# Design review: an antibody Fv against a restriction endonuclease domain-containing protein

Target, from a Dehalococcoidia bacterium (possibly one domain of the protein): MPVKELRDQRHTGTVAEIAQSRFPYPSEDHPELETLLNDPEPSMSVGEWEGEPLYPDIVVVRRPGQWLEFMAQVETADTMTDEQAEKKWLPFSKMGELLLYVPAGQVQQAKRLCRKHGINYKGIRTWRYRPVWGLTIAEA

Starting Fv: VH: EVTLKESGPALVKPTQTLTLTCTFSGFSLSSEEFGAGWIRQPPGKALEWLANIFYDDDKDYNPSLKNRLTISKDTSKNQVVLTMTNMDPVDTATYYCARITKNLKMVWGQGTMVTVSS VL: DIQMTQSPSSLSASVGDRVTITCLASEDIHKKLAWYQQKPGKAPKLLIYAATSLQSGVPSRFSGSGSGTDYTLTISSLQPEDFATYYCQQTDIIPWTFGGGTKVEIK

Backbone model:
């Protein structure tokens, strides 16, 4: 399997796992919320930027009417770049509250990129896979 | 069958570095199932988680302790070591090591009381 | 950090009473919750893991329930050896955090 396909599968799996773990909406406690995923396929745009629709990895909306509550973006080591921050994080942050889920050890890089590009985020958390132990999420 | 025993000083002066050792018996630190952590409890107060270490040397730290903590393991001695720098009287507590098992269950050692005082 | 709010902070009960202790998480922890018993001078002892699963060797009068943010430890018929302090702990998001404890005392 090509390296790019392996990275895409891991990103999709991580998005799904984070959504299930943290944003399992609708839920008994939050029947009014709904979680929509834009990976592997776009499903819910949160707006437009320079004429292009925006698709954060995880979108939480309030029913009825699908009003945006917040967004979460999941990054991998290879996407922790100026391009990703400029072309995705910044536009997303202008549409509403943005949570960043970045690989373990990447919090300072995420903060640096946000400062450099003027990005206001709601919060940063890390993710990592531990062989045998599974996915771990930590506060920044 | 698996046992844990904490060892270290009972008294530490302010600003000194605390080093605590947890010795495992009946379980290998090289096992893929190995996980261990440290927790403390000030007298009469709630429990506070400090750090974890796993078989592959992956680690977690409580961020409230601002790089004061280092956790390591010595597989040849079957020991886990916690180092905590710049000790202060508010760090006076019973310190526990624990084995972390499947479903993140914790099995605790007996604990060791550390007093930080001039 | 996920805050774990435990209530009550203390209670008085008689042998044979049904005792209920609650733990509220500041956000969903997806049943990644454990209950511990601690007697004076002793290390905590695991009672319940994964919110509802009874640890081996723990009497069946102990039970755990709950999901999302709300969790409960129940002792169906309190015994003399059950007078202790009880703690909940979440292991969903690092840092792992404990509730403030519930001291169960003889009435």
């Amino acid at each position: 399997m090509p390296v790019k396909e392996l990275r895409d599968q891991r990103h999709t799996g991580t998005v799904a796992e984070i959504a299930q773990s943290r944003f399992p909406y609708p839920s008994e406690d939050h029947p009014e919320l709904e979680t929509l995923l834009n990976d592997p396929e776009p499903s819910m745009s949160v707006g437009e930027w320079e004429g292009e629709p925006l698709y954060p990895d995880i979108v939480v909306v309030r029913r009825p009417g699908q009003w945006l509550e917040f967004m979460a973006q999941v990054e991998t080591a290879d996407t922790m770049t100026d391009e990703q921050a400029e072309k995705k994080w910044l536009p997303f942050s202008k549409m509403g509250e943005l949570l960043l889920y970045v690989p373990a050890g990447q919090v300072q890089q995420a903060k640096r990129l946000c400062r450099k590009h003027g990005i206001n985020y709601k919060g940063i958390r890390t993710w990592r896979y531990r062989p045998v132990w599974g996915l771990t999420i930590a506060e920044a | 069958e698996v046992t844990l025993k904490e060892s270290g000083p009972a008294l530490v002066k302010p600003t000194q570095t605390l080093t605590l050792t947890c010795t495992f018996s009946g379980f290998s630190l090289s096992s893929e199932e190995f996980g261990a952590g440290w927790i403390r409890q000030p007298p009469g107060k709630a429990l506070e988680w400090l750090a974890n270490i796993f078989y592959d040397d992956d680690k977690d730290y409580n961020p409230s302790l601002k790089n004061r903590l280092t956790i390591s393991k010595d597989t040849s001695k079957n020991q886990v070591v916690l180092t905590m720098t710049n000790m202060d009287p508010v760090d006076t507590a019973t310190y526990y090591c624990a084995r972390i098992t499947k479903n993140l269950k914790m099995v605790w050692g007996q604990g060791t009381m550390v007093t930080v005082s001039s | 950090d996920i805050q774990m709010t435990q209530s009550p902070s203390s209670l008085s009960a008689s042998v044979g009473d049904r005792v209920t202790i609650t733990c509220l998480a500041s956000e969903d922890i997806h049943k990644k919750l454990a209950w511990y018993q601690q007697k004076p001078g002793k290390a905590p002892k695991l009672l319940i893991y994964a919110a509802t699963s009874l640890q081996s060797g723990v009497p069946s009068r102990f039970s755990g329930s709950g999901s999302g943010t709300d969790y409960t430890l129940t002792i169906s018929s309190l015994q003399p050896e059950d007078f202790a302090t009880y703690y909940c702990q979440q292991t969903d998001i690092i840092p792992w955090t404990f509730g403030g404890g519930t001291k169960v005392e003889i009435k």

The site combines a helical patch at Ser21 and Arg22, strands bearing Arg125, Arg128, Arg130, Trp133 and Thr136 to Glu139, and nearby loops. The heavy chain faces Arg128, Arg130 and Trp133, while the light chain faces Arg22, Arg125 and the end of the last strand.

Binder residues are marked heavy-chain or light-chain, and all others belong to the target. Numbering is sequential along each chain. All structures and binding effects described here are computed predictions, not laboratory measurements.

## The strand surface under CDR-H2 and CDR-L3

Mutating heavy-chain lysine 59 to threonine ranks higher than the start. Both residues make a backbone hydrogen bond to Arg128, so the contacts do not explain the gain, though shedding a positive charge near the target's arginines may help. The mutation is carried forward.

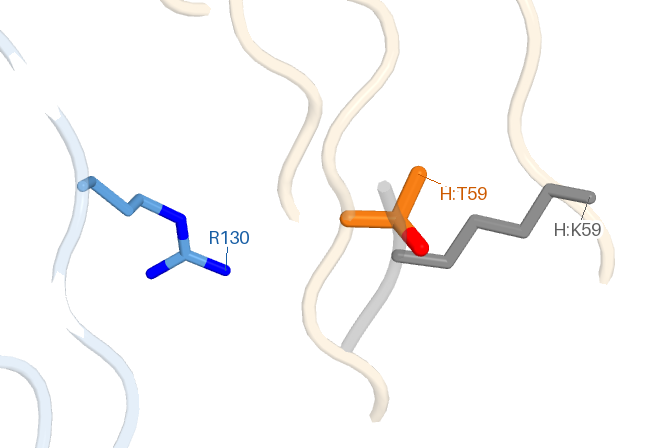
Heavy-chain lysine 59 to threonine near Arg130, with the old side chain gray, the new one orange and target residues blue. Only one of the repeated predictions is pictured each time, with dashes for its possible hydrogen bonds; the discussion ignores those that don't recur across predictions.

With light-chain isoleucine 93 to glutamate, computed binding goes down sharply. The isoleucine rests against Arg22, Arg125, Ile137, Ala138 and Glu139, whereas the variant cannot be placed reliably. Despite the arginines, this spot probably favors a nonpolar side chain over a partly buried acid near Glu139.

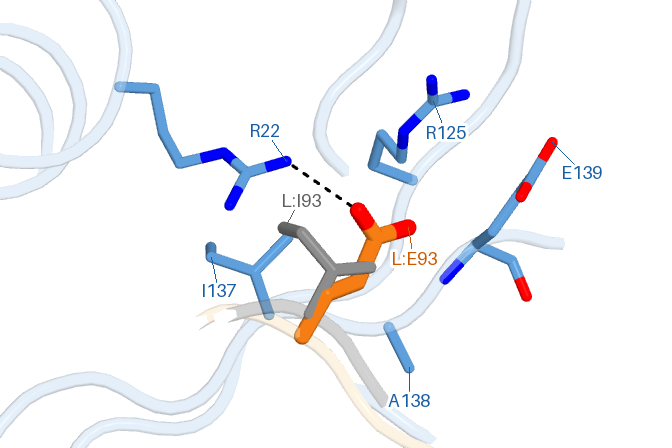
Light-chain isoleucine 93 to glutamate among Arg22, Arg125 and Ile137 to Glu139.

Heavy-chain aspartate 60 to lysine ranks far lower. The aspartate forms salt bridges with Arg128 and Arg130. Reversing its charge likely turns attraction into repulsion, and no dependable binding arrangement emerges.

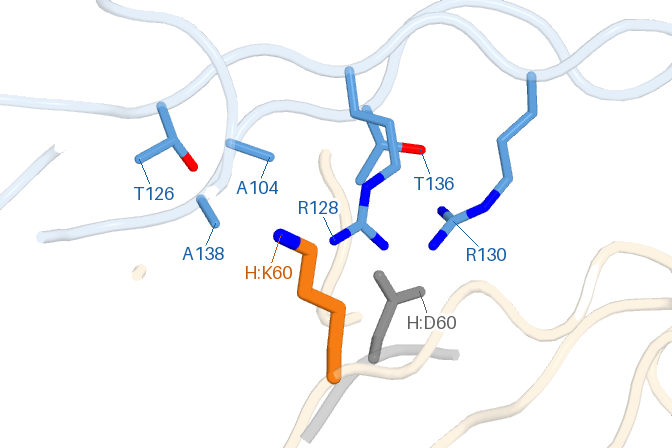
Heavy-chain aspartate 60 to lysine, overlaid on the earlier design's pose, near Arg128 and Arg130.

A variant pairing heavy-chain phenylalanine 34 to leucine with light-chain isoleucine 94 to phenylalanine comes out behind in the prediction. Heavy-chain Leu34 lies against Val132 and Trp133, where the original ring only grazes Trp133. Heavy-chain Tyr55 also gains contact with Val132, and light-chain Trp96 with Trp133. Light-chain Phe94 keeps the backbone hydrogen bonds to Ile137 and Glu139 and the contact with Ala138. These contacts do not explain the loss, and neither mutation can be singled out.

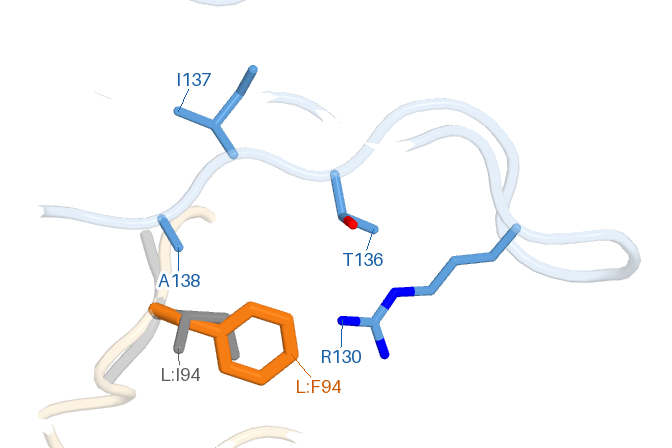
Light-chain isoleucine 94 to phenylalanine beside Arg130 and Thr136 to Ala138.

## CDR-H1 and the light-chain loops

Combining heavy-chain glutamate 32 to tyrosine with light-chain aspartate 28 to asparagine is expected to hurt badly. In the best design so far, the glutamate only brushes Val132 and Trp133, and the aspartate only brushes Arg22, Tyr25 and His30. Yet the variant has no trustworthy pose. Losing two negative charges against an arginine-rich site is one possible cause.

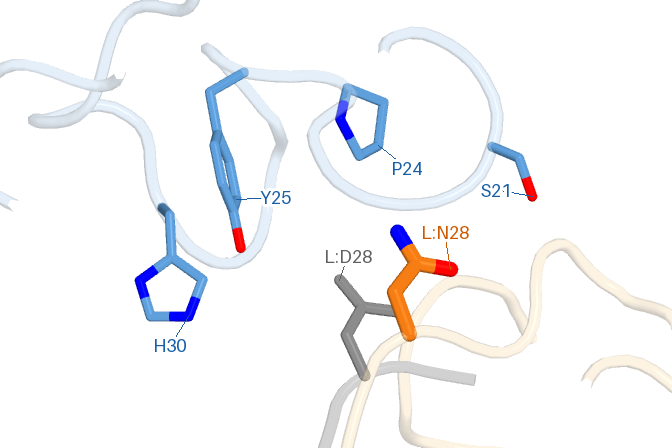
Light-chain aspartate 28 to asparagine near the target's Ser21, Pro24, Tyr25 and His30.

For light-chain histidine 30 to tyrosine, the predicted effect is strongly negative. The histidine hydrogen-bonds to the backbone of Ser21 and Arg22 and nestles against Arg22 and Pro24. The longer tyrosine probably cannot reproduce that geometry, and the Fv's placement becomes uncertain.

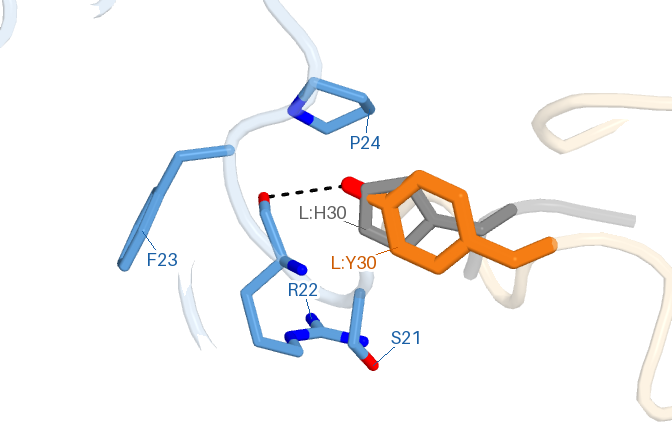
Light-chain histidine 30 to tyrosine beside Ser21, Arg22, Phe23 and Pro24.

Light-chain isoleucine 94 to lysine comes out far behind in the prediction. The isoleucine pairs its backbone with Ile137 and Glu139 and covers Ala138. Lysine could in principle make the same backbone bonds, so the lack of a reliable complex suggests that its side chain is at fault, perhaps by bringing positive charge near Arg130.

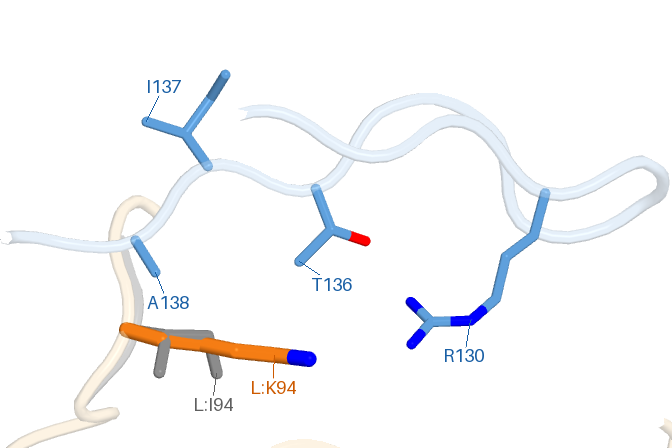
Light-chain isoleucine 94 to lysine beside Arg130 and Thr136 to Ala138.

## Around Trp133

Heavy-chain glutamate 32 to serine, together with heavy-chain leucine 104 to proline, leaves the ranking about the same. The serine gains a backbone hydrogen bond to Trp133, while the proline gives up the leucine's packing against that residue. The effects may cancel, or both may be small. Neither mutation is kept.

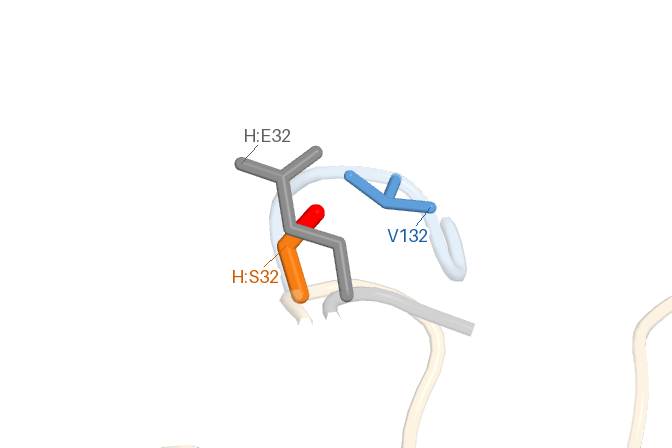
Heavy-chain glutamate 32 to serine near Val132.

The predicted effect of heavy-chain threonine 101 to tryptophan is neutral. Both residues merely skim Trp133, so the large ring appears to add no useful packing. Threonine stays.

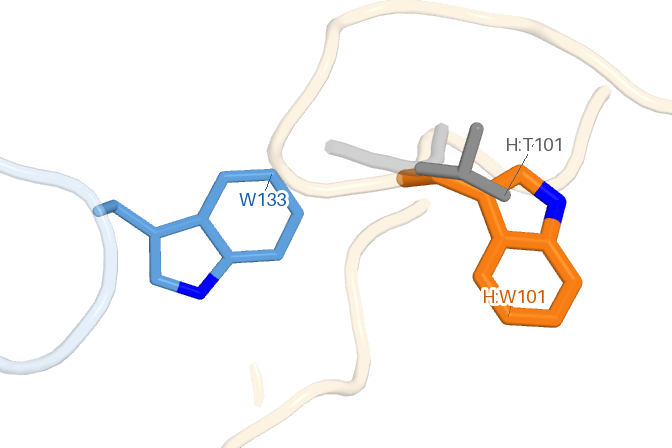
Heavy-chain threonine 101 to tryptophan near Trp133.

## Around Arg22 and Arg125

When heavy-chain leucine 104 to glutamate accompanies light-chain isoleucine 93 to leucine, computed binding goes down. Heavy-chain Glu104 loses the contact with Trp133. Light-chain Leu93 still meets Arg125 and Ile137 to Glu139, but no longer Arg22. The salt bridge from heavy-chain Asp60 to Arg128 also disappears, as does the packing of light-chain Pro95 against Glu139. Either mutation could underlie this wider loosening.

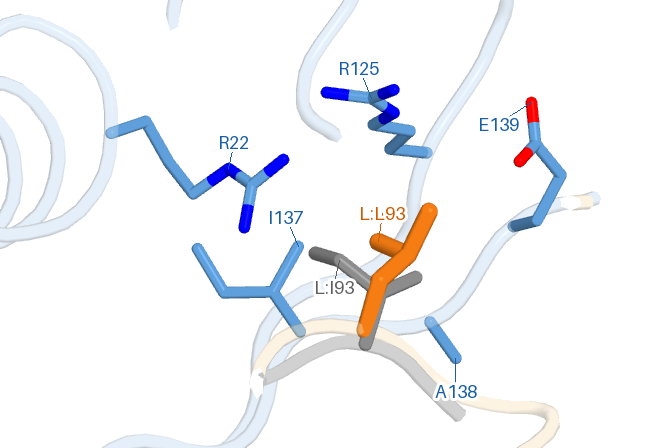
Light-chain isoleucine 93 to leucine among Arg22, Arg125 and Ile137 to Glu139.

Heavy-chain glutamate 32 to leucine plus light-chain isoleucine 93 to arginine ranks far lower. The glutamate has only glancing contacts and the isoleucine is closely surrounded, while the variant finds no convincing placement. An arginine crowded against Arg22 and Arg125 is a plausible cause, though the pairing prevents a firm assignment.

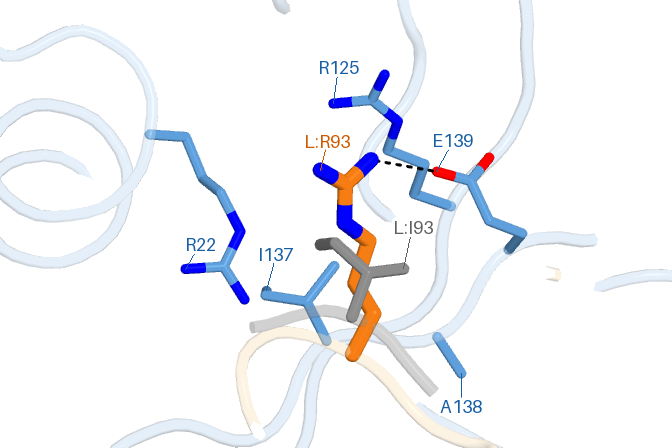
Light-chain isoleucine 93 to arginine among Arg22, Arg125 and Ile137 to Glu139.

Light-chain aspartate 92 to glutamate leaves computed binding essentially unchanged. Both acids form a salt bridge with Arg22, and the longer one also leans against it. The position seems to accept either length, and aspartate is retained.

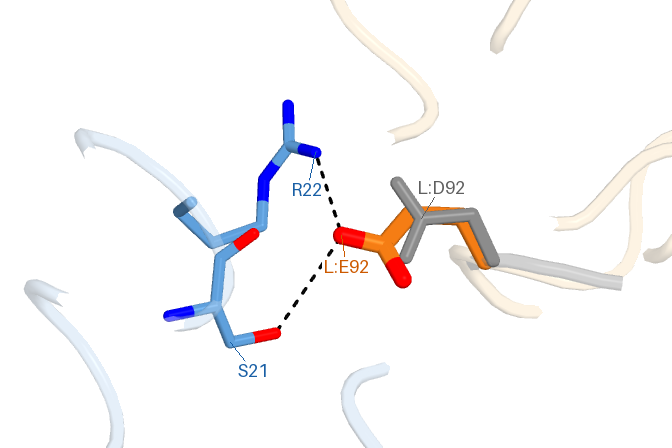
Light-chain aspartate 92 to glutamate beside Ser21 and Arg22.

Changing light-chain glutamate 27 to threonine is expected to hurt greatly. The glutamate bridges to Arg22 and Arg125, which apparently outweighs its closeness to the like-charged Glu139. A short, neutral threonine cannot form those salt bridges, and the modelled complex becomes unreliable.

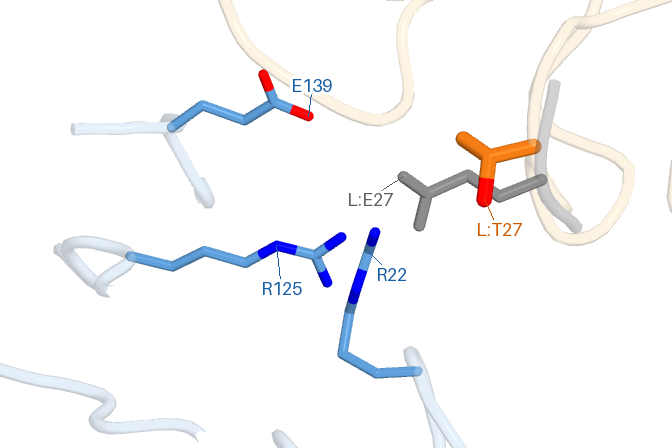
Light-chain glutamate 27 to threonine near Arg22, Arg125 and Glu139.

## From Arg128 to Ala138

Heavy-chain threonine 59 to isoleucine ranks lower than the best design so far. The backbone hydrogen bond to Arg128 persists, so the contacts again offer no explanation. Since threonine outranks both lysine and isoleucine, a small polar side chain may suit this position.

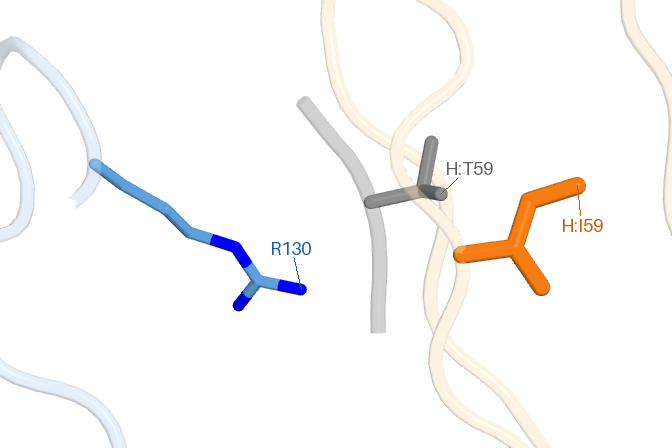
Heavy-chain threonine 59 to isoleucine near Arg130.

A variant joining heavy-chain asparagine 103 to threonine with light-chain isoleucine 94 to leucine comes out ahead in the prediction. Heavy-chain position 103 makes no lasting target contact with either residue. Light-chain Leu94 preserves the backbone pairing and the Ala138 contact while also reaching Thr136, and heavy-chain Lys102 gains packing against Trp133. A better fit on the strand or a shift in CDR-H3 could be responsible. Both mutations are carried forward.

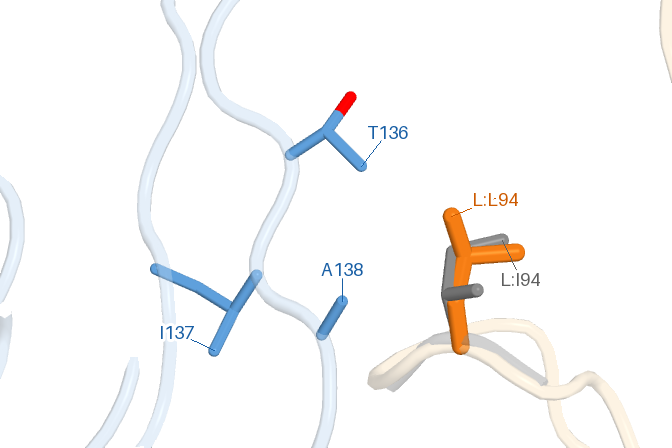
Light-chain isoleucine 94 to leucine beside Thr136, Ile137 and Ala138.

On this background, heavy-chain threonine 101 to tyrosine ranks about level. Like threonine and tryptophan, tyrosine hardly meets Trp133, which suggests that extra bulk here achieves little. It is not kept.

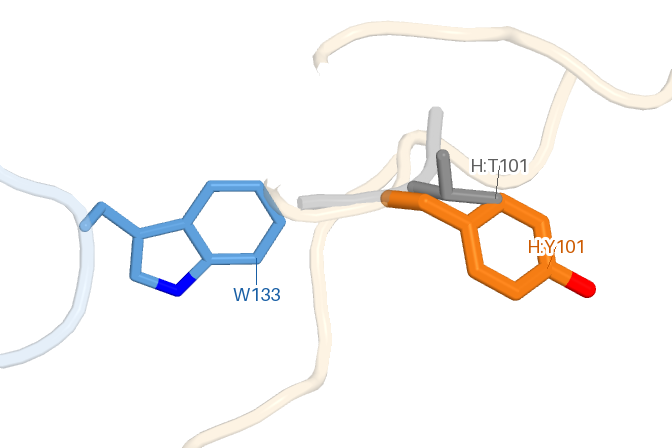
Heavy-chain threonine 101 to tyrosine near Trp133.

For heavy-chain lysine 102 to proline, the predicted effect is positive. Both residues sit against Val132 and Trp133, so the gain involves no new partner at this position. Proline may stiffen CDR-H3 in a suitable shape, and it also removes a positive charge near a basic surface. The mutation is kept.

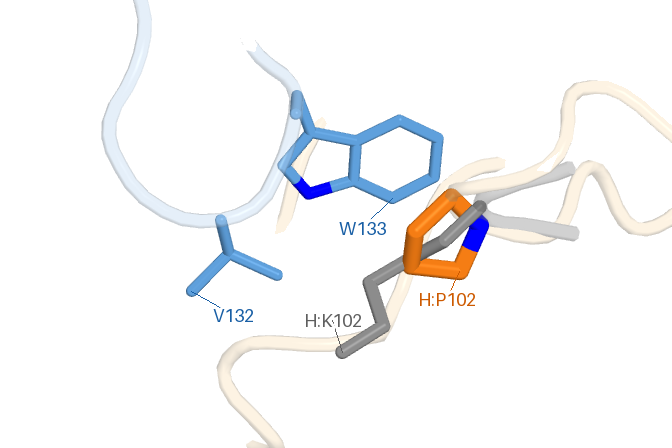
Heavy-chain lysine 102 to proline beside Val132 and Trp133.

## The whole interface

The best design overall carries heavy-chain Thr59, Pro102 and Thr103 with light-chain Leu94. It ranks far higher than the start, and its interface is predicted with moderate confidence.

Final Fv: VH: EVTLKESGPALVKPTQTLTLTCTFSGFSLSSEEFGAGWIRQPPGKALEWLANIFYDDDTDYNPSLKNRLTISKDTSKNQVVLTMTNMDPVDTATYYCARITPTLKMVWGQGTMVTVSS VL: DIQMTQSPSSLSASVGDRVTITCLASEDIHKKLAWYQQKPGKAPKLLIYAATSLQSGVPSRFSGSGSGTDYTLTISSLQPEDFATYYCQQTDILPWTFGGGTKVEIK

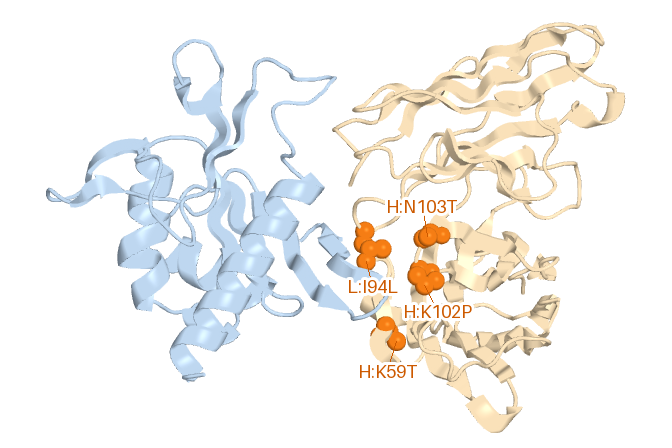
The final complex, with the target pale blue, the binder pale orange and side chains that differ from the start as orange spheres.

## What this target wants from a binder

The predictions favor acids facing the target's arginines: heavy-chain Asp60 at Arg128 and Arg130, light-chain Glu27 at Arg22 and Arg125, and either acid at light-chain position 92. Heavy-chain Asp58 also forms salt bridges, although it is untested.

Shape appears to matter alongside charge. The favored light-chain residues are His30 against the helical patch, Ile93 between the arginines and the strand, and an aliphatic residue at position 94, where the backbone pairs with the target. Leucine there is supported only together with heavy-chain Thr103. The predictions also prefer heavy-chain Thr59 and Pro102, the latter joining heavy-chain Phe54, Ile100 and Leu104 in a nonpolar cluster around Trp133.

They argue against charge at light-chain position 93, lysine at light-chain position 94, tyrosine in place of light-chain His30, and giving up the acids that span two arginines. Aromatic bulk at heavy-chain position 101 brings no computed benefit, and added contacts alone do not ensure a higher rank.